Engineer: The target is a DUF1292 domain-containing protein from the Terrabacteria group: MSRISIKNMDGTMEEVDLVNAFKINELNKRFVILSKGESAGEGMSKIYVSEFIENEPGVYSLVGIKDDQIWQRVKEAMKQIVES

The starting nanobody is: QVQLQESGGGLVEAGGSLRLSCLGSGLILNYLVVGWFRQAPGKEREFVASIFANGVSTNYADSVKGRFTISRDNAKNTVYLQMSSLKPEDTAVYYCAGIRSDLFMVWGQGTQVTVSS

Predicted starting complex, target first:
């Protein structure tokens, strides 16, 4: 699965690319890496990470990572993937 | 200054195969994810495939699943996209992209793939 629709806080729908996903076993949570094509200057684009929940086959919910402790653990997991 | 350099594009007949390479200038192993995107004339850039730094997870666009394979060779500092059963609709500029762990994506310059019928 590679292209998904998400609902913004203002109620509008946005299509984004699901680039890849990972699981943090100690949290028993799945996360997705999303690209919206937004330029960040100098040949770069901004990337987003959200929690991913599959409610039914093919039906997904993306949940923002609002808990600072969970966000720090997510950043550490991504760093460990690079360092492993 | 990080550079990703694509190679291997060209003209190929429908049903054929082609392998694209993405070479990093000393930094490809530092990307959380390396992936391929493509853009056909007049269309938005679309995701094709990606692979994590540690190689354990890959993802494919539905339109290429079963035909394209992404892989990496750490000894050569290179990520590959093996394309098989190519169709004219696969014609596009293919871009390598690397996602850093600070959540910025860095783009290569692109390589043209043209699939003739």

Where does it sit?

Analyst: Numbering each chain sequentially, its CDR2 lies against the target's strand around Val19 and Asn20. CDR3 runs alongside the target's Ser45 and Ile47, while Leu32 in CDR1 meets a target helix bearing Met78, Ile81 and Val82. All structures and binding effects here are computed, and only experiments could confirm them.

Engineer: The first trial is Y31L. The binder's Tyr31, in CDR1, only grazes the target's Val82. What happens?

Analyst: The modelled interaction gets much weaker. Leucine still only grazes Val82. The binder's Ala53 and Asn54 gain helix contacts, but its Leu32 loses the target's Ile81, its Phe52 loses Ala21, and its Glu44 loses a salt bridge to Arg3. The tyrosine may support the pose indirectly.

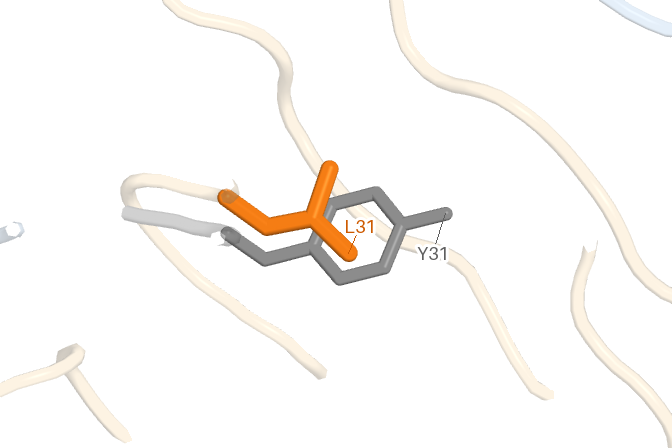
Y31L is shown with the old side chain gray and the new one orange; target residues, blue in these close-ups, are too distant to appear. Dashes in these pictures mark polar contacts in a single prediction; only those that persist from model to model count as bonds in the text.

Engineer: What about G55I/S57R/M105R? In CDR2, Gly55 has no steady contact and Ser57 hydrogen-bonds to the target's Asn20. In CDR3, Met105 pairs backbones with the target's Ser45 and rests against Ile47.

Analyst: This is predicted to diminish binding sharply, and no reliable pose emerges. A charge beside the nonpolar Ile47 could be costly, but the replacements cannot be judged separately.

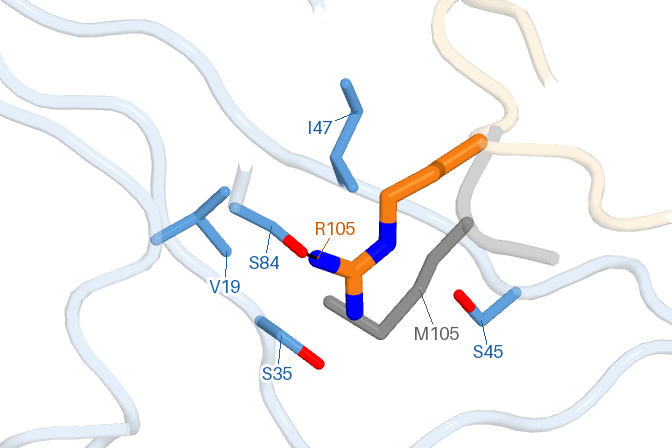
M105R is shown with the target's Val19, Ser35, Ser45 and Ile47.

Engineer: And N59L/S101M/M105L? Besides changing Met105, it replaces CDR2's Asn59, which hydrogen-bonds to the target backbone at Met1, Leu18 and Val19, and CDR3's Ser101, which brushes the target's Met78 and Val82.

Analyst: It comes out far behind in the prediction, with its placement uncertain. Leucine's side chain cannot make Asn59's hydrogen bonds, which is one plausible cause.

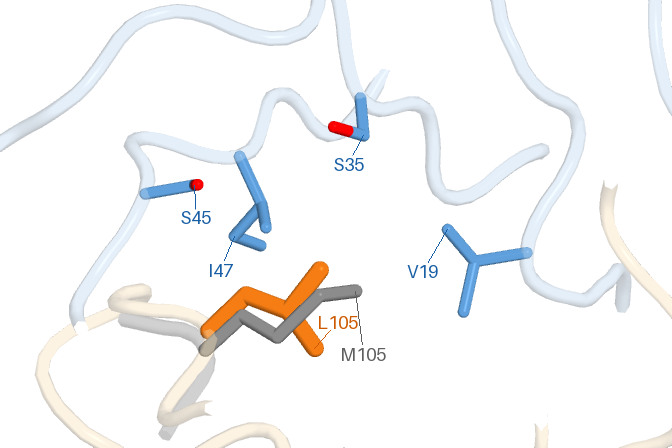
M105L appears beside the target's Val19, Ser35, Ser45 and Ile47.

Engineer: N30Y/L103M/M105V also changes Met105. CDR1's Asn30 skims the target's Val82, while CDR3's Leu103 pairs backbones with the target's Ile47 and nestles among Ile47, Val49, Trp71 and Met78.

Analyst: The set is expected to reduce affinity greatly, and yields no trustworthy pose. Both CDR3 replacements stay hydrophobic, so shape may matter, though Tyr30 could also be responsible.

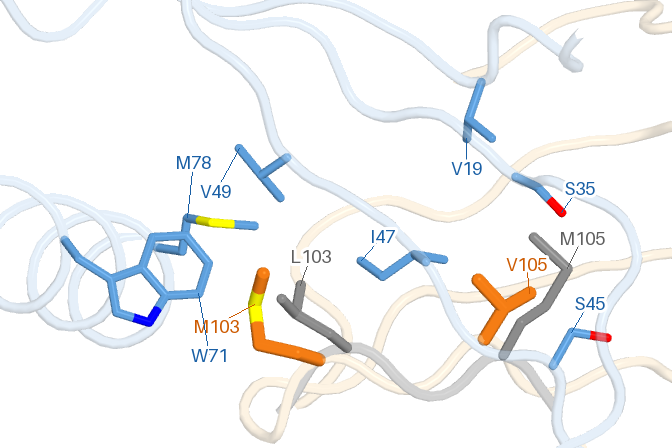
L103M and M105V are shown near the target's Ser45, Ile47, Val49, Trp71 and Met78.

Engineer: How does I99F fare? CDR3's Ile99 lies against the target's Val19 and Ile47.

Analyst: It is predicted to destabilize the complex severely, leaving the pose unresolved. An aromatic ring is probably too bulky for the space between those branched side chains.

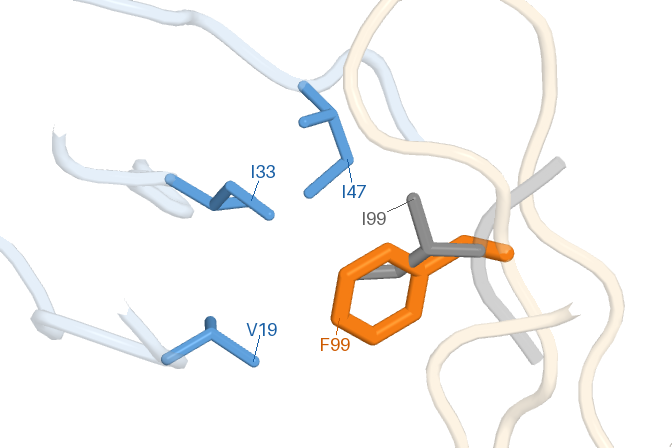
I99F is laid onto the earlier pose, with the target's Val19, Ile33 and Ile47.

Engineer: Take S50V. CDR2's Ser50 touches the target's Val19 and hydrogen-bonds to its backbone and to Asn20.

Analyst: The modelled interaction gets far weaker, with no dependable placement. Valine is bulkier and has no hydroxyl, so it likely crowds the strand while leaving polar groups unpaired.

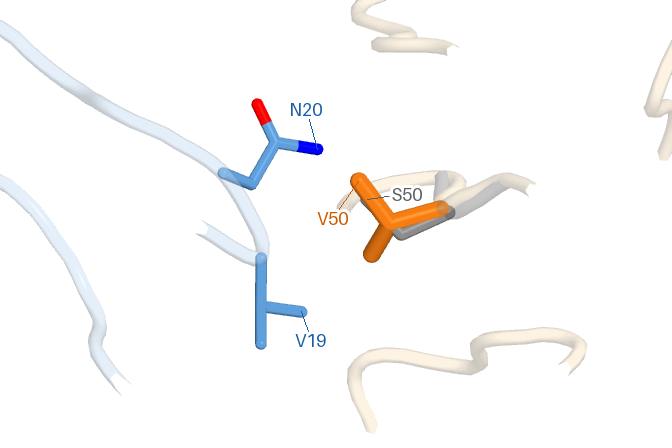
S50V is overlaid on the earlier pose beside the target's Val19 and Asn20.

Engineer: What does I99T do to the binder's contact with the target's Val19 and Ile47?

Analyst: It comes out far behind in the prediction. Threonine keeps Ile47 but loses Val19. The binder's Met105 picks up Val19 and loosens against Ser45, and its Phe47 leaves the target's Asp17. Taken with phenylalanine, this suggests the spot needs a nonpolar side chain of about isoleucine's size.

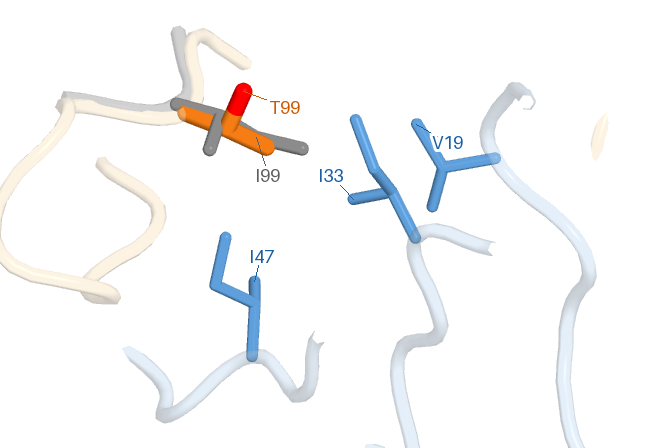
I99T is shown with the target's Val19, Ile33 and Ile47.

Engineer: Consider I51V/N59D/L103V. CDR2's Ile51 has only a glancing contact with the target's Asn20, Asn59 bonds to the target's backbone, and Leu103 occupies the hydrophobic patch by Val49.

Analyst: A large reduction in affinity is expected, and the pose is undetermined. Aspartate lacks asparagine's hydrogen-bond donor, and valine has less reach than leucine. Either could contribute, but neither is isolated.

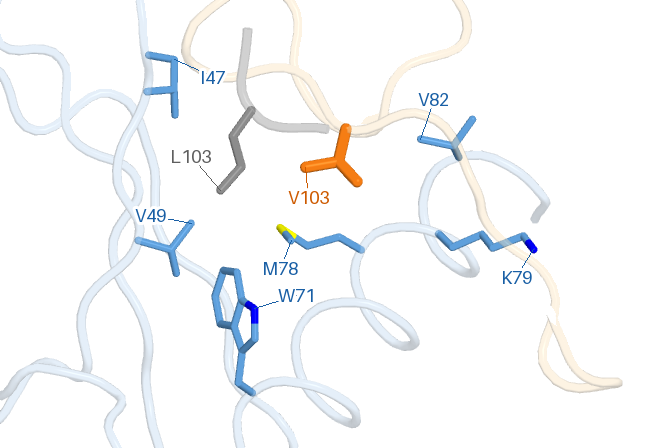
L103V is laid onto the earlier pose near the target's Ile47, Val49, Trp71 and Met78.

Engineer: And L103E alone, replacing the binder's leucine among the target's Ile47, Val49, Trp71 and Met78?

Analyst: Binding is predicted to diminish steeply, with no credible pose. Burying a carboxylate among nonpolar side chains probably strips away its water without supplying a partner.

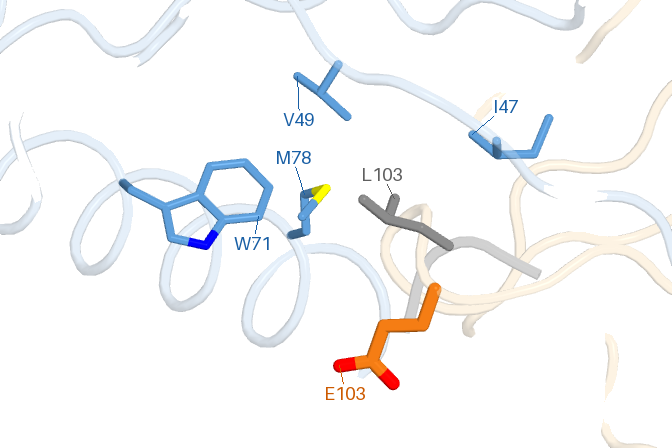
L103E is overlaid on the earlier pose with the target's Ile47, Val49, Trp71 and Met78.

Engineer: S50V/F52Y/N54H is all in CDR2. Ser50 bonds to the target's strand, Phe52 contacts the target's Asn20, Ala21, Phe22, Ile33 and Ile81, and Asn54 leans on Ile81.

Analyst: This is predicted to destabilize the complex greatly, and no clear pose results. S50V does that alone, so we learn little about the other replacements.

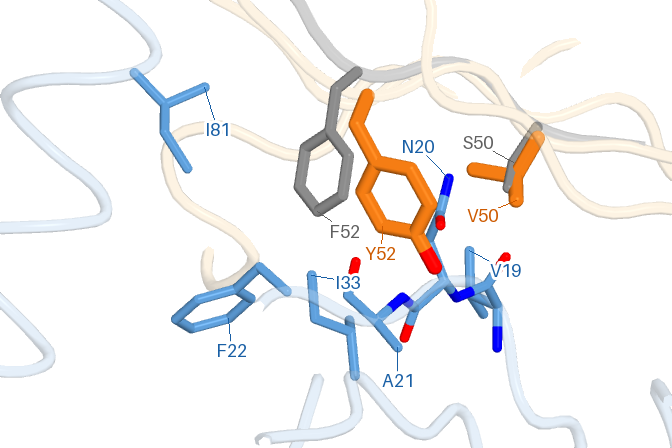
F52Y and S50V are laid onto the earlier pose with the target's Val19, Asn20, Phe22, Ile33 and Ile81.

Engineer: What about Y31L/A53S/S57Q? The binder's Tyr31 grazes the target's Val82, its Ala53 in CDR2 brushes Ile81 and Val82, and its Ser57 hydrogen-bonds to Asn20.

Analyst: The combination is expected to enhance affinity, and replaces the starting design as the incumbent. Ser53 hydrogen-bonds to the target's Ile81 backbone, Gln57 keeps only the backbone bond to Asn20, and Leu31 stays marginal. The binder's Trp107 loses the target's Gly43 and Met44. The new hydroxyl may anchor the helix end, but it is not tested alone. Since Y31L by itself is strongly unfavorable in the prediction, context evidently matters.

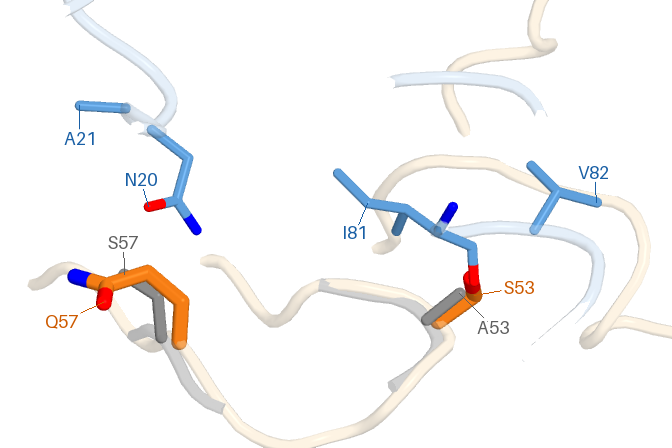
S57Q and A53S are shown with the target's Asn20, Ala21, Ile81 and Val82.

Engineer: On that incumbent, the binder's Asn54 lightly touches the target's Ile81 and Ser84. What does N54M do?

Analyst: The modelled interaction gets much weaker. Methionine settles against Ile81 and the binder's Trp107 regains its lost contacts. However, the binder's Ser53 and Leu32 lose their hold on Ile81, and the salt bridge to the target's Arg3 disappears. The longer side chain may displace its neighbors.

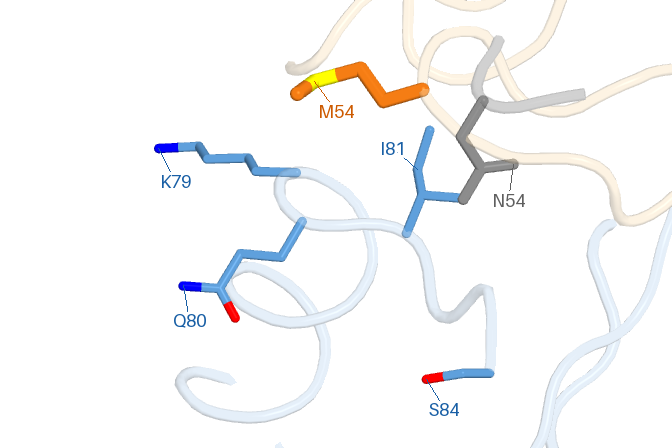
N54M appears with the target's Lys79, Gln80, Ile81 and Ser84.

Engineer: And S101I, where the binder's serine just reaches the target's Met78 and Val82?

Analyst: It is predicted to boost binding and is carried into the incumbent. Isoleucine rests against the target's Met78 and Lys79, probably covering nonpolar helix surface that serine leaves open. Even lysine offers a hydrocarbon stem for such contact.

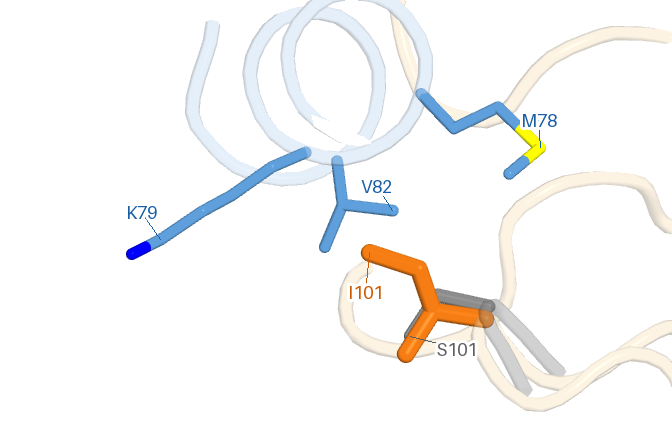
S101I is shown beside the target's Met78, Lys79 and Val82.

Engineer: Then I101F changes that same isoleucine, which contacts the target's Met78 and Lys79.

Analyst: It comes out far behind in the prediction. Phenylalanine keeps those contacts and adds the target's Val82, so the contacts don't explain the result. The rigid ring may fit less comfortably.

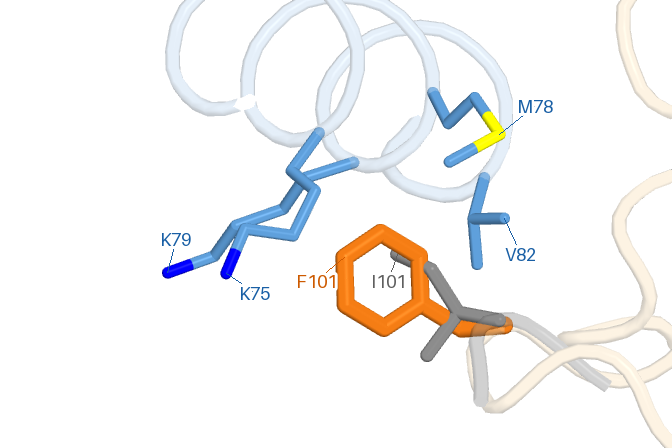
I101F is shown with the target's Lys75, Met78, Lys79 and Val82.

Engineer: How about F104L? In the incumbent, CDR3's Phe104 lies against the target's Ala40 and Lys46.

Analyst: The replacement is predicted to stabilize the complex, and joins the incumbent. Leucine contacts the target's Met44 instead. A smaller aliphatic side chain may sit more easily against this loop.

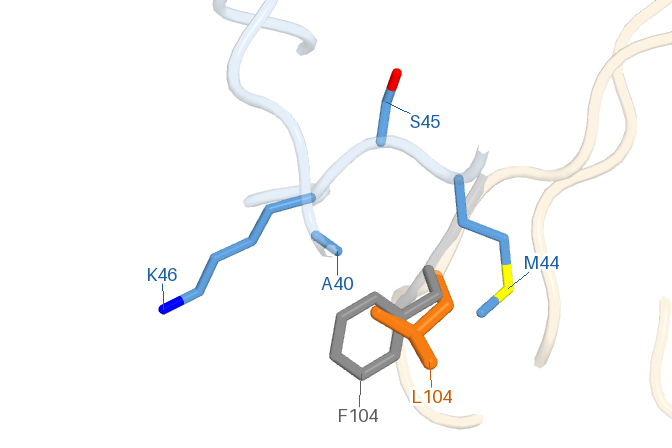
F104L appears with the target's Ala40, Met44, Ser45 and Lys46.

Engineer: What about Q57G? The binder's Gln57 hydrogen-bonds through its backbone to the target's Asn20.

Analyst: Predicted affinity is essentially unchanged, so the incumbent stays. Glycine keeps that bond, suggesting the glutamine side chain contributes little.

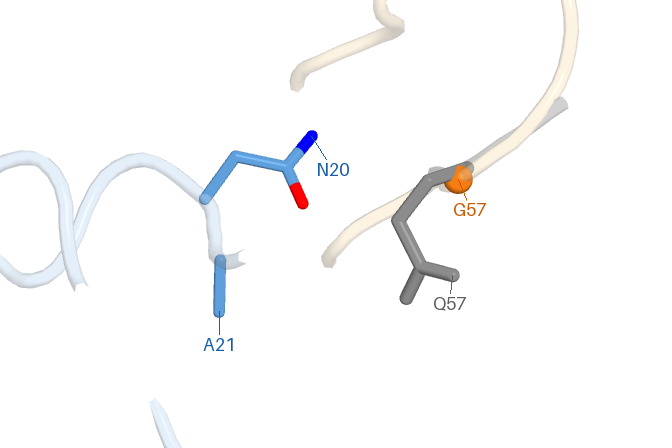
Q57G is shown with the target's Asn20 and Ala21.

Engineer: And Q57W, at that same backbone link to the target's Asn20?

Analyst: It comes out about level in the prediction, and Gln57 stays. Tryptophan keeps the bond and reaches the target's Phe22 and Ile81, while the binder's Ile101 loses Lys79. These changes may offset each other.

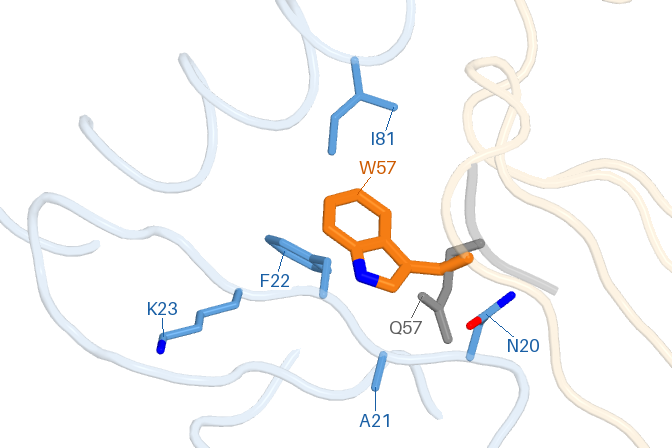
Q57W is shown with the target's Asn20, Ala21, Phe22, Lys23 and Ile81.

Engineer: Which design is best overall?

Analyst: The one carrying Y31L/A53S/S57Q/S101I/F104L, which has a confidently modelled interface and comes out far ahead of the start in the prediction: QVQLQESGGGLVEAGGSLRLSCLGSGLILNLLVVGWFRQAPGKEREFVASIFSNGVQTNYADSVKGRFTISRDNAKNTVYLQMSSLKPEDTAVYYCAGIRIDLLMVWGQGTQVTVSS

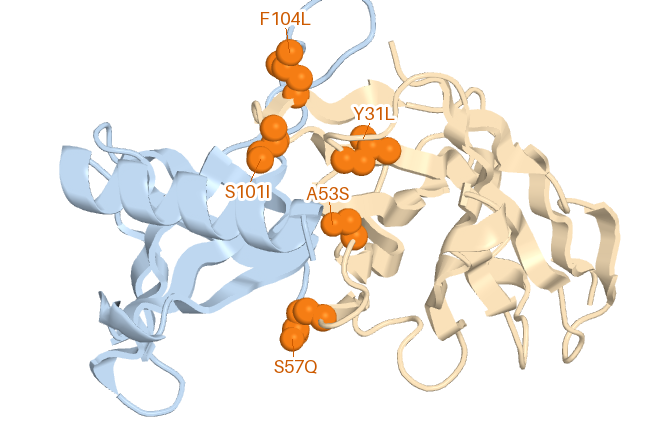
The final complex is shown with the target pale blue, the binder pale orange and the side chains that differ from the start as orange spheres.

Engineer: What does this target want from a binder?

Analyst: The predictions favor polar groups along its strand and well-fitted aliphatic side chains around CDR3. On the binder, that means Ser50 and Asn59 bonding to the target's Leu18 to Asn20 stretch, Ile99 bridging Val19 and Ile47, and Leu103 against Ile47, Val49 and Met78. They also favor isoleucine at binder position 101 on the helix and leucine at 104 by the target's Met44.

The binder's Leu32, Phe52 and Met105 supply nonpolar contact throughout, and the backbones of 103 and 105 pair with the target, though the side-chain preferences at 32, 52 and 105 are not isolated. Ser53 belongs to a favorable combination, and position 57 tolerates very different sizes.

The predictions argue against charge at binder position 103, valine at 50, threonine at 99, methionine at 54, phenylalanine at 99 or 101, and Y31L on its own. Added contact alone does not reliably improve predicted binding.